# Substitutions in a nanobody designed against a DUF6883 protein

The target is a DUF6883 domain-containing protein from Chromatiaceae.

Target sequence: MKIPNYSNAVVEARKVADYLLSLKHPEGESKARFFLGWGFSRRRWQLLASALTKHAEENDYSAAIQGKHGTKYVVVGSISAPKGTTPPIKTIWMVDDEEEYPRLITAYPES

Starting nanobody, numbered sequentially along the chain: QVQLVESGGGLVQAGGSLTLSCVASGRTDSIAGMGWFRQAPGKEREFVAAINWLDGSTNYADSVKGRFTISRDDAKNTVYLQMNSLKPEETAVYYCAALVAVTPGYRPSLFDYWGQGTQVTVSS

Co-folded model of the target and the binder:
Amino acid sequence: MKIPNYSNAVVEARKVADYLLSLKHPEGESKARFFLGWGFSRRRWQLLASALTKHAEENDYSAAIQGKHGTKYVVVGSISAPKGTTPPIKTIWMVDDEEEYPRLITAYPES
Amino acid sequence: QVQLVESGGGLVQAGGSLTLSCVASGRTDSIAGMGWFRQAPGKEREFVAAINWLDGSTNYADSVKGRFTISRDDAKNTVYLQMNSLKPEETAVYYCAALVAVTPGYRPSLFDYWGQGTQVTVSS
């Protein structure tokens, strides 16, 4: 089963360019080393963002965690990287009760 | 952190043409798409056209296909809307909008930045 409304998933520029691809972000640095190492770049952040929306489209969710204002969904699957590898990653999405489309919270390698 | 400034609106006779411009400034590297919406008095703001910033693909509302063309100038961070064969019912305030997220859709609620709007009036 896919996350709800996956065809309208949203990946914000600030989550990708300023976090997942930023070596200067204290909480994102370790994730950025992986994504940059796989060939993604801040200049072309849209490529990683597009790959993350495809990740949610192509893979079933493995967990749904209900909270006060919505539900978090965990998706596990491979991502196609610019260097030609297909590393496994985990993406986490929020679907607010009042907004019906998923928004990316974070992504990182699947251990 | 993106600012948008529209220009080119005005009064035009039915069947005439008009070109709208929208210049983006600020953190323009965060733009994933830009588009045009319009709002006639007493109606909801509606989608007109959008252009994807990565691959340059365009989308149009059915009501304007074949008559309107959206284009961009990357060097100037500018998008254009060429409007031909204008109809009186196309009288509206036209808004430029910028999308700073990747998403398949072009819904108004997904656009984070909006211009002030420019009035287009099509007289019969």

None of these binders has been made or assayed, so every structure and binding effect below is a prediction.

## Round 1: V102R and L110Y

Both substitutions fall in the nanobody's CDR3. V102 makes a backbone-to-backbone hydrogen bond with target V11 and rests against W45, Q46, A49 and S50 on a target helix. Binder L110 lies against target Y101.

Predicted affinity decreases sharply, and the starting design remains the current lead. The variant has no reliable modelled binding position. A long, charged arginine may fit poorly into the snug site that holds valine, but the tyrosine could also be responsible.

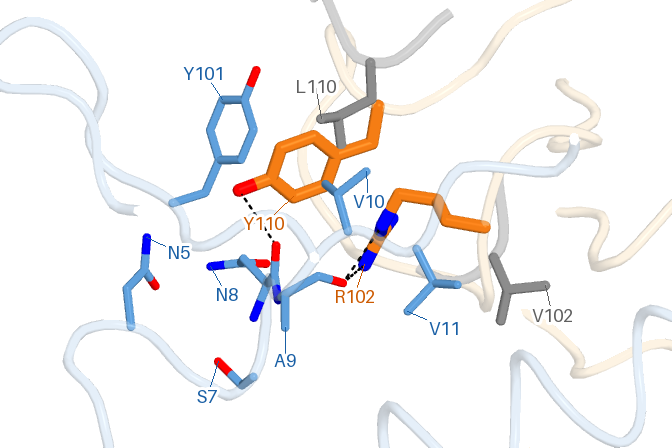
V102R and L110Y near target residues including V10, V11 and Y101, with old side chains in gray, new ones in orange and target residues in blue. Each close-up shows one of several predicted models, with close polar atoms joined by dashes; the text counts only contacts that most of the models share.

## Round 2: M34I and G105V

Neither M34 in CDR1 nor G105 in CDR3 makes consistent contact with the target.

The pair ranks higher, and both substitutions enter the current lead. I34 still has no steady partner, while V105 now nestles against target loop residues N8 and Y101. Binder P104 loses its contact with target S7. Giving glycine a small hydrophobic side chain plausibly fills unused space, although an indirect contribution from I34 cannot be excluded.

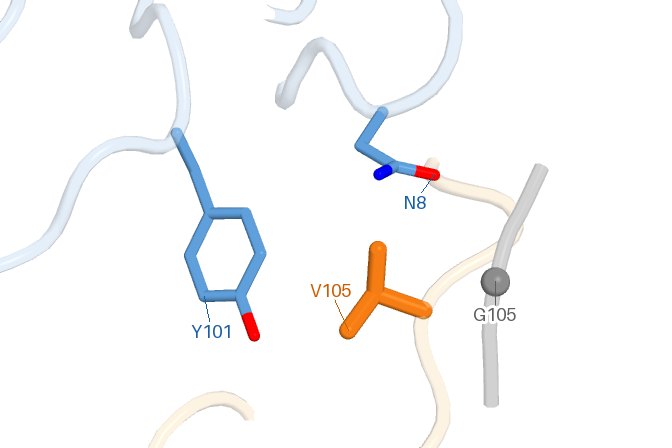
G105V with target N8 and Y101.

## Round 3: A101Y

Binder A101 sits in CDR3 against target E12, between two residues that hydrogen-bond to the target's backbone.

Computed binding goes down steeply, so alanine stays. The complex can no longer be modelled with confidence. The likely problem is size: where two backbones run this close together, a tyrosine ring may push them apart.

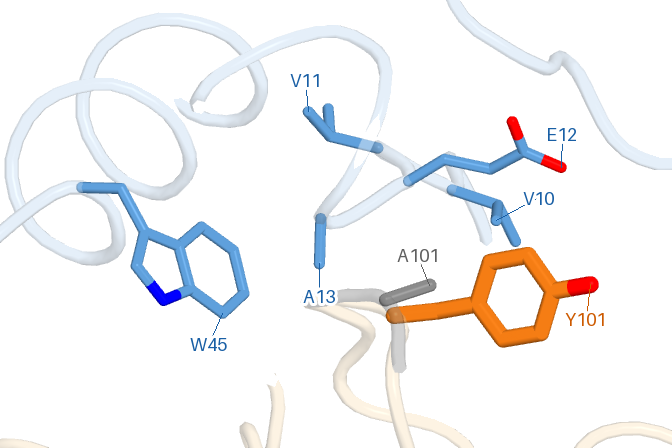
A101Y beside the target stretch from V10 to A13, and W45.

## Round 4: R107Y

In the current lead, R107 of CDR3 lies against target Y101 and hydrogen-bonds to it.

This substitution is expected to reduce affinity and is dropped. Y107 only grazes target N8, and both interactions with Y101 are gone. Arginine's flexible chain and polar tip seem to reach that ring in a way the stiffer tyrosine cannot.

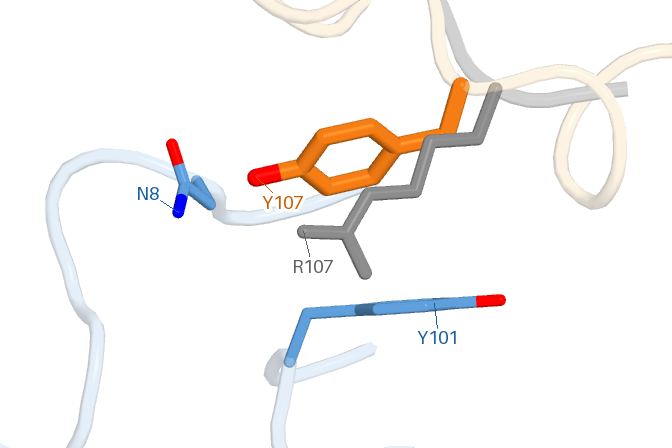
R107Y with target N8 and Y101.

## Round 5: T103R

CDR3 residue T103 hydrogen-bonds to the backbone of target A9 and leans on V10.

The variant ranks far lower, and the current lead keeps its threonine. R103 still touches V10 but lacks the hydrogen bond. Binder V105 also loses target N8, and binder L110 loses target Y101. A short side chain with a hydroxyl is well suited to meeting a nearby backbone, and a long replacement appears to unsettle the surrounding loop.

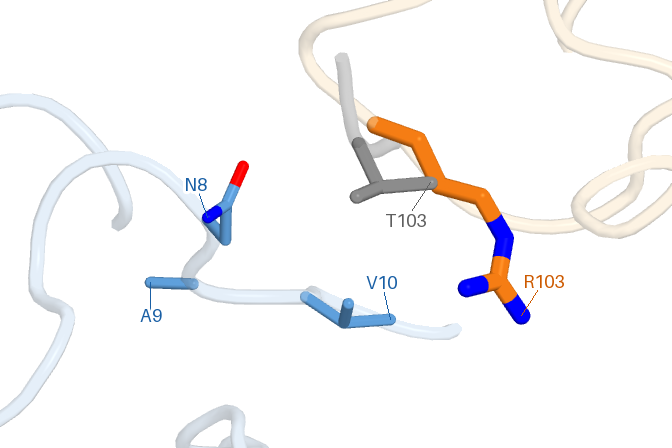
T103R with target N8, A9 and V10.

## Round 6: S30L

S30, in CDR1, only brushes target A13 and W45.

Predicted affinity increases, and L30 joins the current lead. The leucine settles against A13 and R14 on a target helix, while binder A101 loses contact with target E12. Leucine probably covers nonpolar surface that serine is too short to reach, including the alanine's methyl group and the hydrocarbon stem of the arginine.

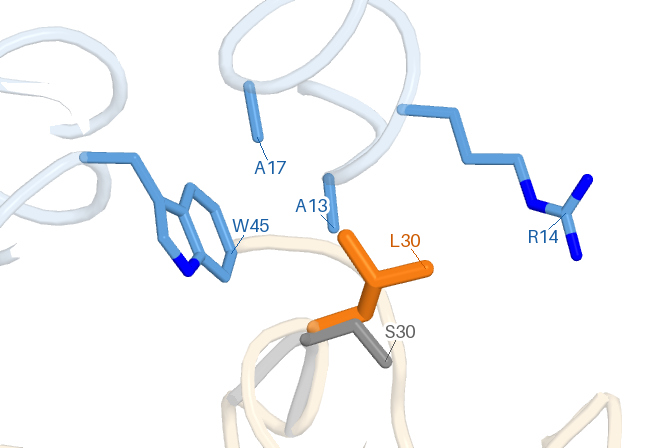
S30L with target A13, R14, A17 and W45.

## Round 7: P104R

P104 in CDR3 now rests on target N8.

Computed binding is essentially unchanged, and proline is retained. R104 forms a salt bridge with target E57, and binder A101 regains target E12. An exposed salt bridge often adds little because water already satisfies both charges, and here any benefit may be offset by giving up proline's rigidity and its contact with N8.

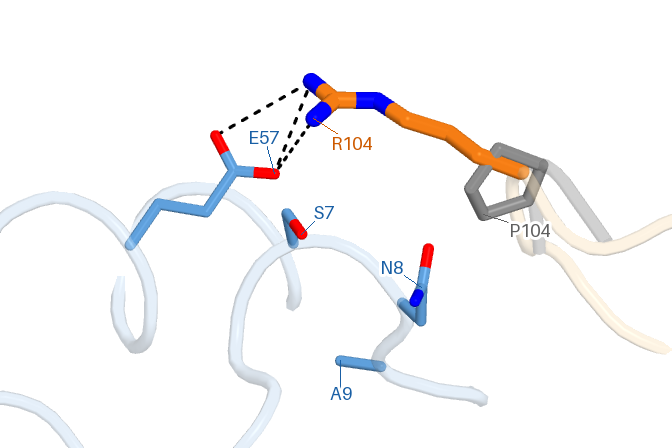
P104R with target S7, N8, A9 and E57.

## Round 8: R27E and L30T

In CDR1, R27 forms a salt bridge with target D18, though it also lies near the positively charged target R42. Binder L30 covers target A13 and R14.

Together these substitutions are expected to reduce affinity greatly, and neither is kept. E27 finds no lasting partner, and T30 merely skims target A13 and W45, much as serine did. Binder A101 touches target E12 again. Losing both the salt bridge and the leucine's hydrophobic contact could explain the drop, but this round cannot apportion it.

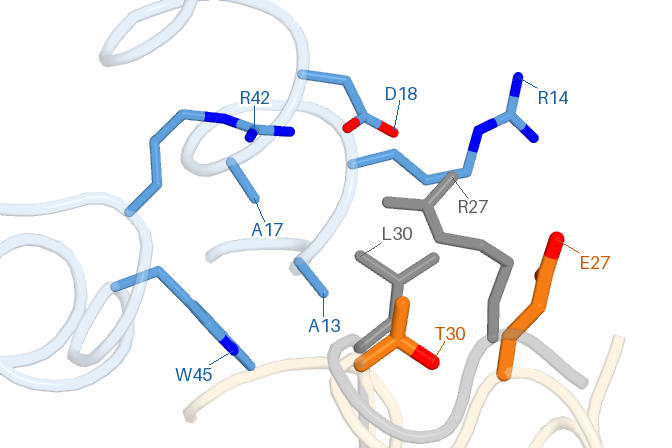
R27E and L30T with target A13, R14, A17, D18, R42 and W45.

## Round 9: L30Y

Here binder L30, which lies on target A13 and R14, is replaced on its own.

The tyrosine variant ranks lower, so leucine stays. Y30 preserves both contacts and adds a hydrogen bond to target D18, and binder A101 recovers target E12. However, binder R27 loses its salt bridge with D18. The tyrosine hydroxyl seems to compete for the aspartate, displacing a more valuable interaction.

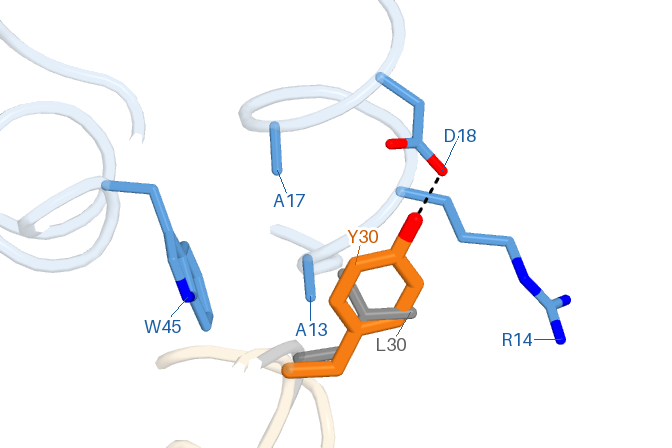
L30Y with target A13, R14, A17, D18 and W45.

## Round 10: L30K

Lysine now takes the place of the same CDR1 leucine and its contacts with target A13 and R14.

Predicted affinity decreases, leaving the current lead as it is. K30 runs along target A13 and A17 and makes its own salt bridge with D18. Binder A101 again picks up target E12, but binder R27 moves away from both D18 and R42. As with tyrosine, a polar tip long enough to reach D18 appears to take over R27's partner, whereas leucine lets both binder residues contribute.

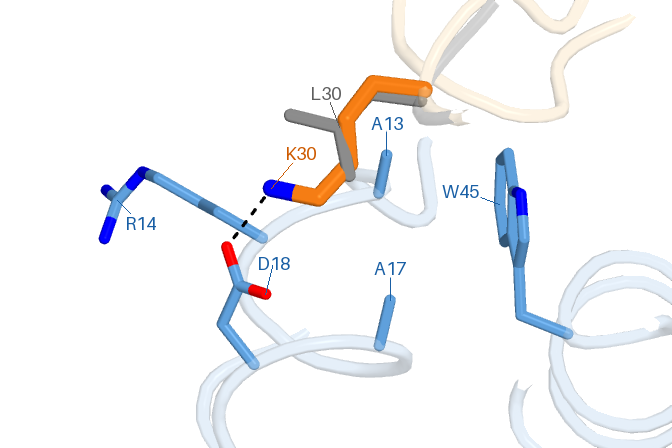
L30K with target A13, R14, A17, D18 and W45.

## Round 11: A32T and T103F

A32 in CDR1 sits against target W45. T103 in CDR3 touches target V10 and hydrogen-bonds to the backbone of A9.

Computed binding goes down by a wide margin, and both substitutions are discarded. T32 still contacts W45, and F103 lies against target N8 and V10 without the hydrogen bond. Binder V102 loses target Q46, and binder V105 loses both N8 and Y101. The resemblance to T103R suggests that a bulky residue at 103 disrupts CDR3, although T32 may add to the cost.

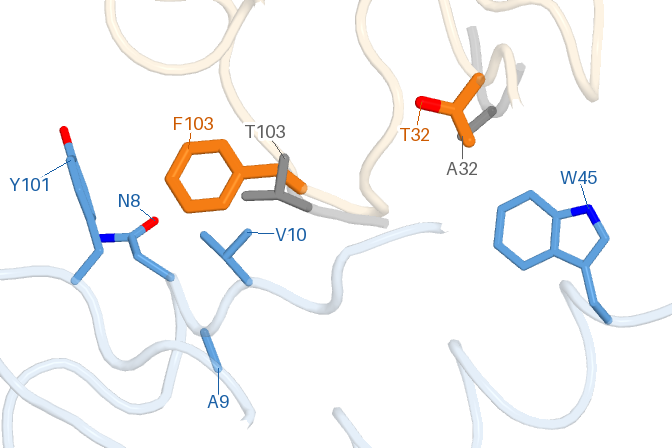
A32T and T103F with target N8, A9, V10, W45 and Y101.

## Round 12: V105T and Y113F

Within CDR3, V105 contacts target N8 and Y101, while Y113 makes only glancing contact with target R14.

The pair ranks about level with the current lead and is not adopted. T105 hydrogen-bonds to N8, and F113 has no consistent target contact. Binder P104 regains target S7, while binder R107 loses its hold on Y101. Threonine is shaped much like valine, so the polar gain may roughly balance the lost contacts.

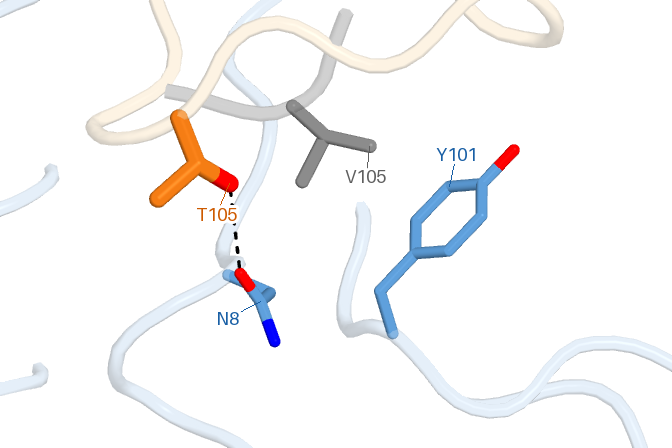
V105T with target N8 and Y101.

## Round 13: R27N

This time only binder R27 changes, the CDR1 residue that pairs with target D18 and sits close to R42.

The substitution is expected to reduce affinity, so arginine remains. Like glutamate before it, asparagine makes no stable contact here. Because L30 is intact, this result suggests that the salt bridge is worth more than any repulsion from R42 costs.

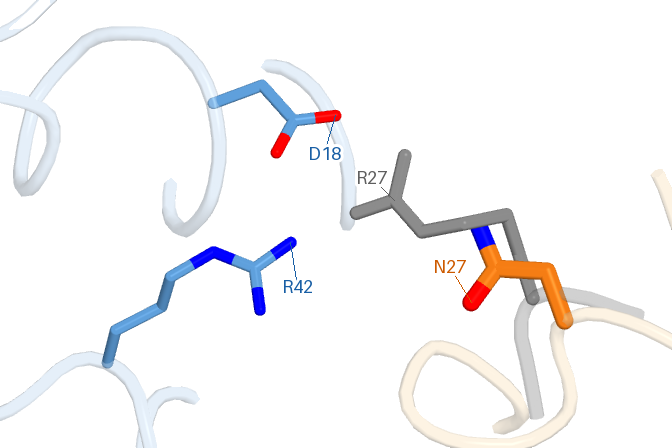
R27N with target D18 and R42.

## Round 14: V100L

V100 in CDR3 hydrogen-bonds through its backbone to the backbone of target A13.

Predicted affinity holds roughly steady, and the current lead keeps valine. L100 makes the same bond. Binder L110 gains contact with target V10, while binder V105 loses target Y101. A backbone interaction can survive a modest side-chain change, which probably explains the tolerance.

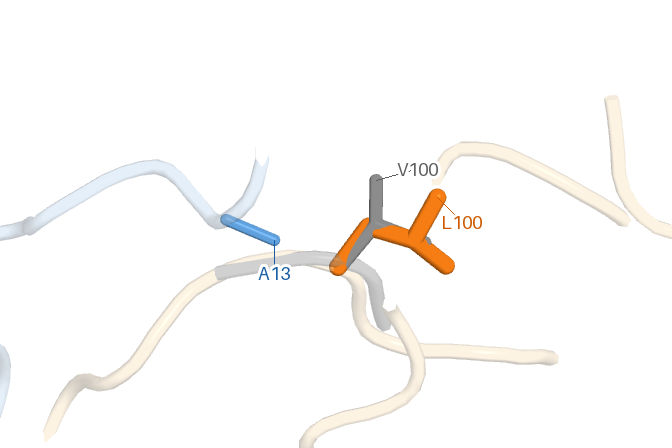
V100L with target A13.

## Round 15: Y106L

Y106 lies in CDR3 and has no regular contact with the target.

Computed binding goes up, and L106 is carried into the current lead. The leucine has no regular target contact either, so the contacts do not explain the gain. An effect on the shape of the loop is one possibility.

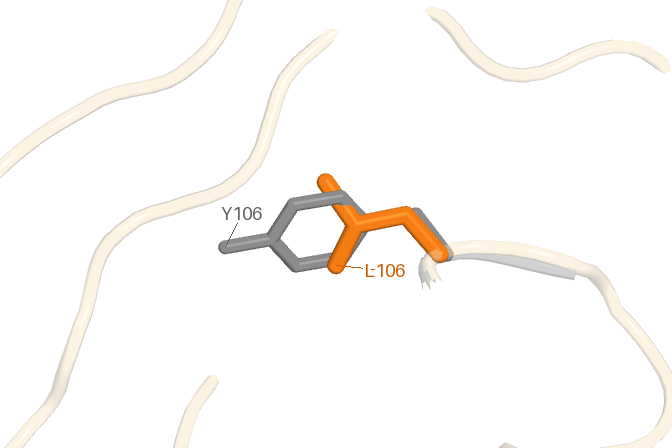
Y106L, with no target residue close enough to be drawn.

## Round 16: D112A

D112, near the end of CDR3, does not consistently touch the target.

The variant ranks about the same, and aspartate is kept. A112 also stays clear of the target, although binder A101 regains target E12. The negative charge at 112 seems to matter little to this interface.

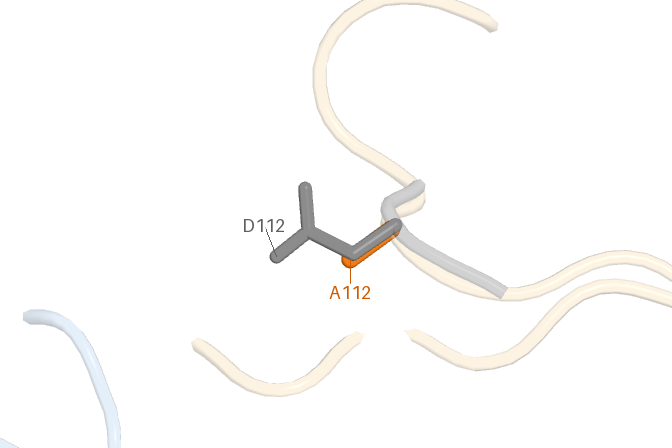
D112A, with no target residue near enough to be shown.

## The final design

The best design comes from round 15. It carries S30L, M34I, G105V and Y106L, ranks far higher than the starting nanobody, and has a confidently predicted interface.

Final sequence: QVQLVESGGGLVQAGGSLTLSCVASGRTDLIAGIGWFRQAPGKEREFVAAINWLDGSTNYADSVKGRFTISRDDAKNTVYLQMNSLKPEETAVYYCAALVAVTPVLRPSLFDYWGQGTQVTVSS

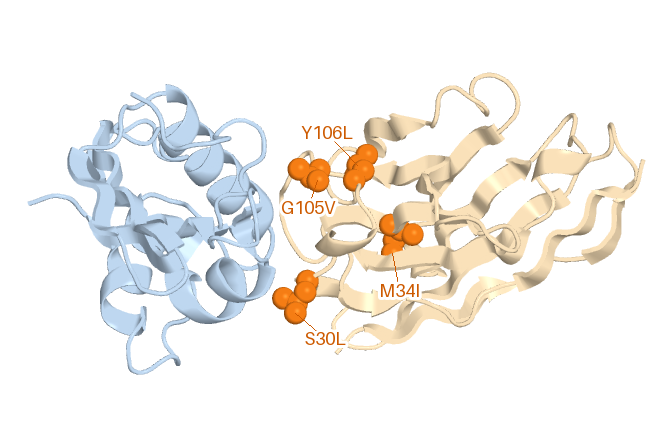
The whole final complex, with the target in pale blue, the binder in pale orange and the side chains that differ from the start as orange spheres.

## What this target wants from a binder

The predictions favor a CDR3 that fits closely along the target from A9 to A13, held by backbone hydrogen bonds from binder V100 and V102 and by T103's bond to A9. Position 100 accepts valine or leucine, but the models favor keeping alanine at 101, valine at 102 and threonine at 103. Every variant with a large side chain at one of those three ranks far lower, though V102R was only tried alongside L110Y.

Around target N8 and Y101, the predictions support a small branched residue at binder position 105 and arginine at 107, with L110 resting on target V10 and Y101. Leucine is preferred to tyrosine at 106 for reasons that remain unclear.

In CDR1, the favored arrangement is arginine at 27 to pair with target D18 and leucine at 30 to cover A13 and R14. Long polar residues at 30 are best avoided, since they appear to compete for D18. Binder D29 and A32 meet target W45, and L54 of CDR2 lies on Q46 and L47, but none of these was varied alone. Overall, the predictions favor modest hydrophobic additions that leave the existing polar anchors in place.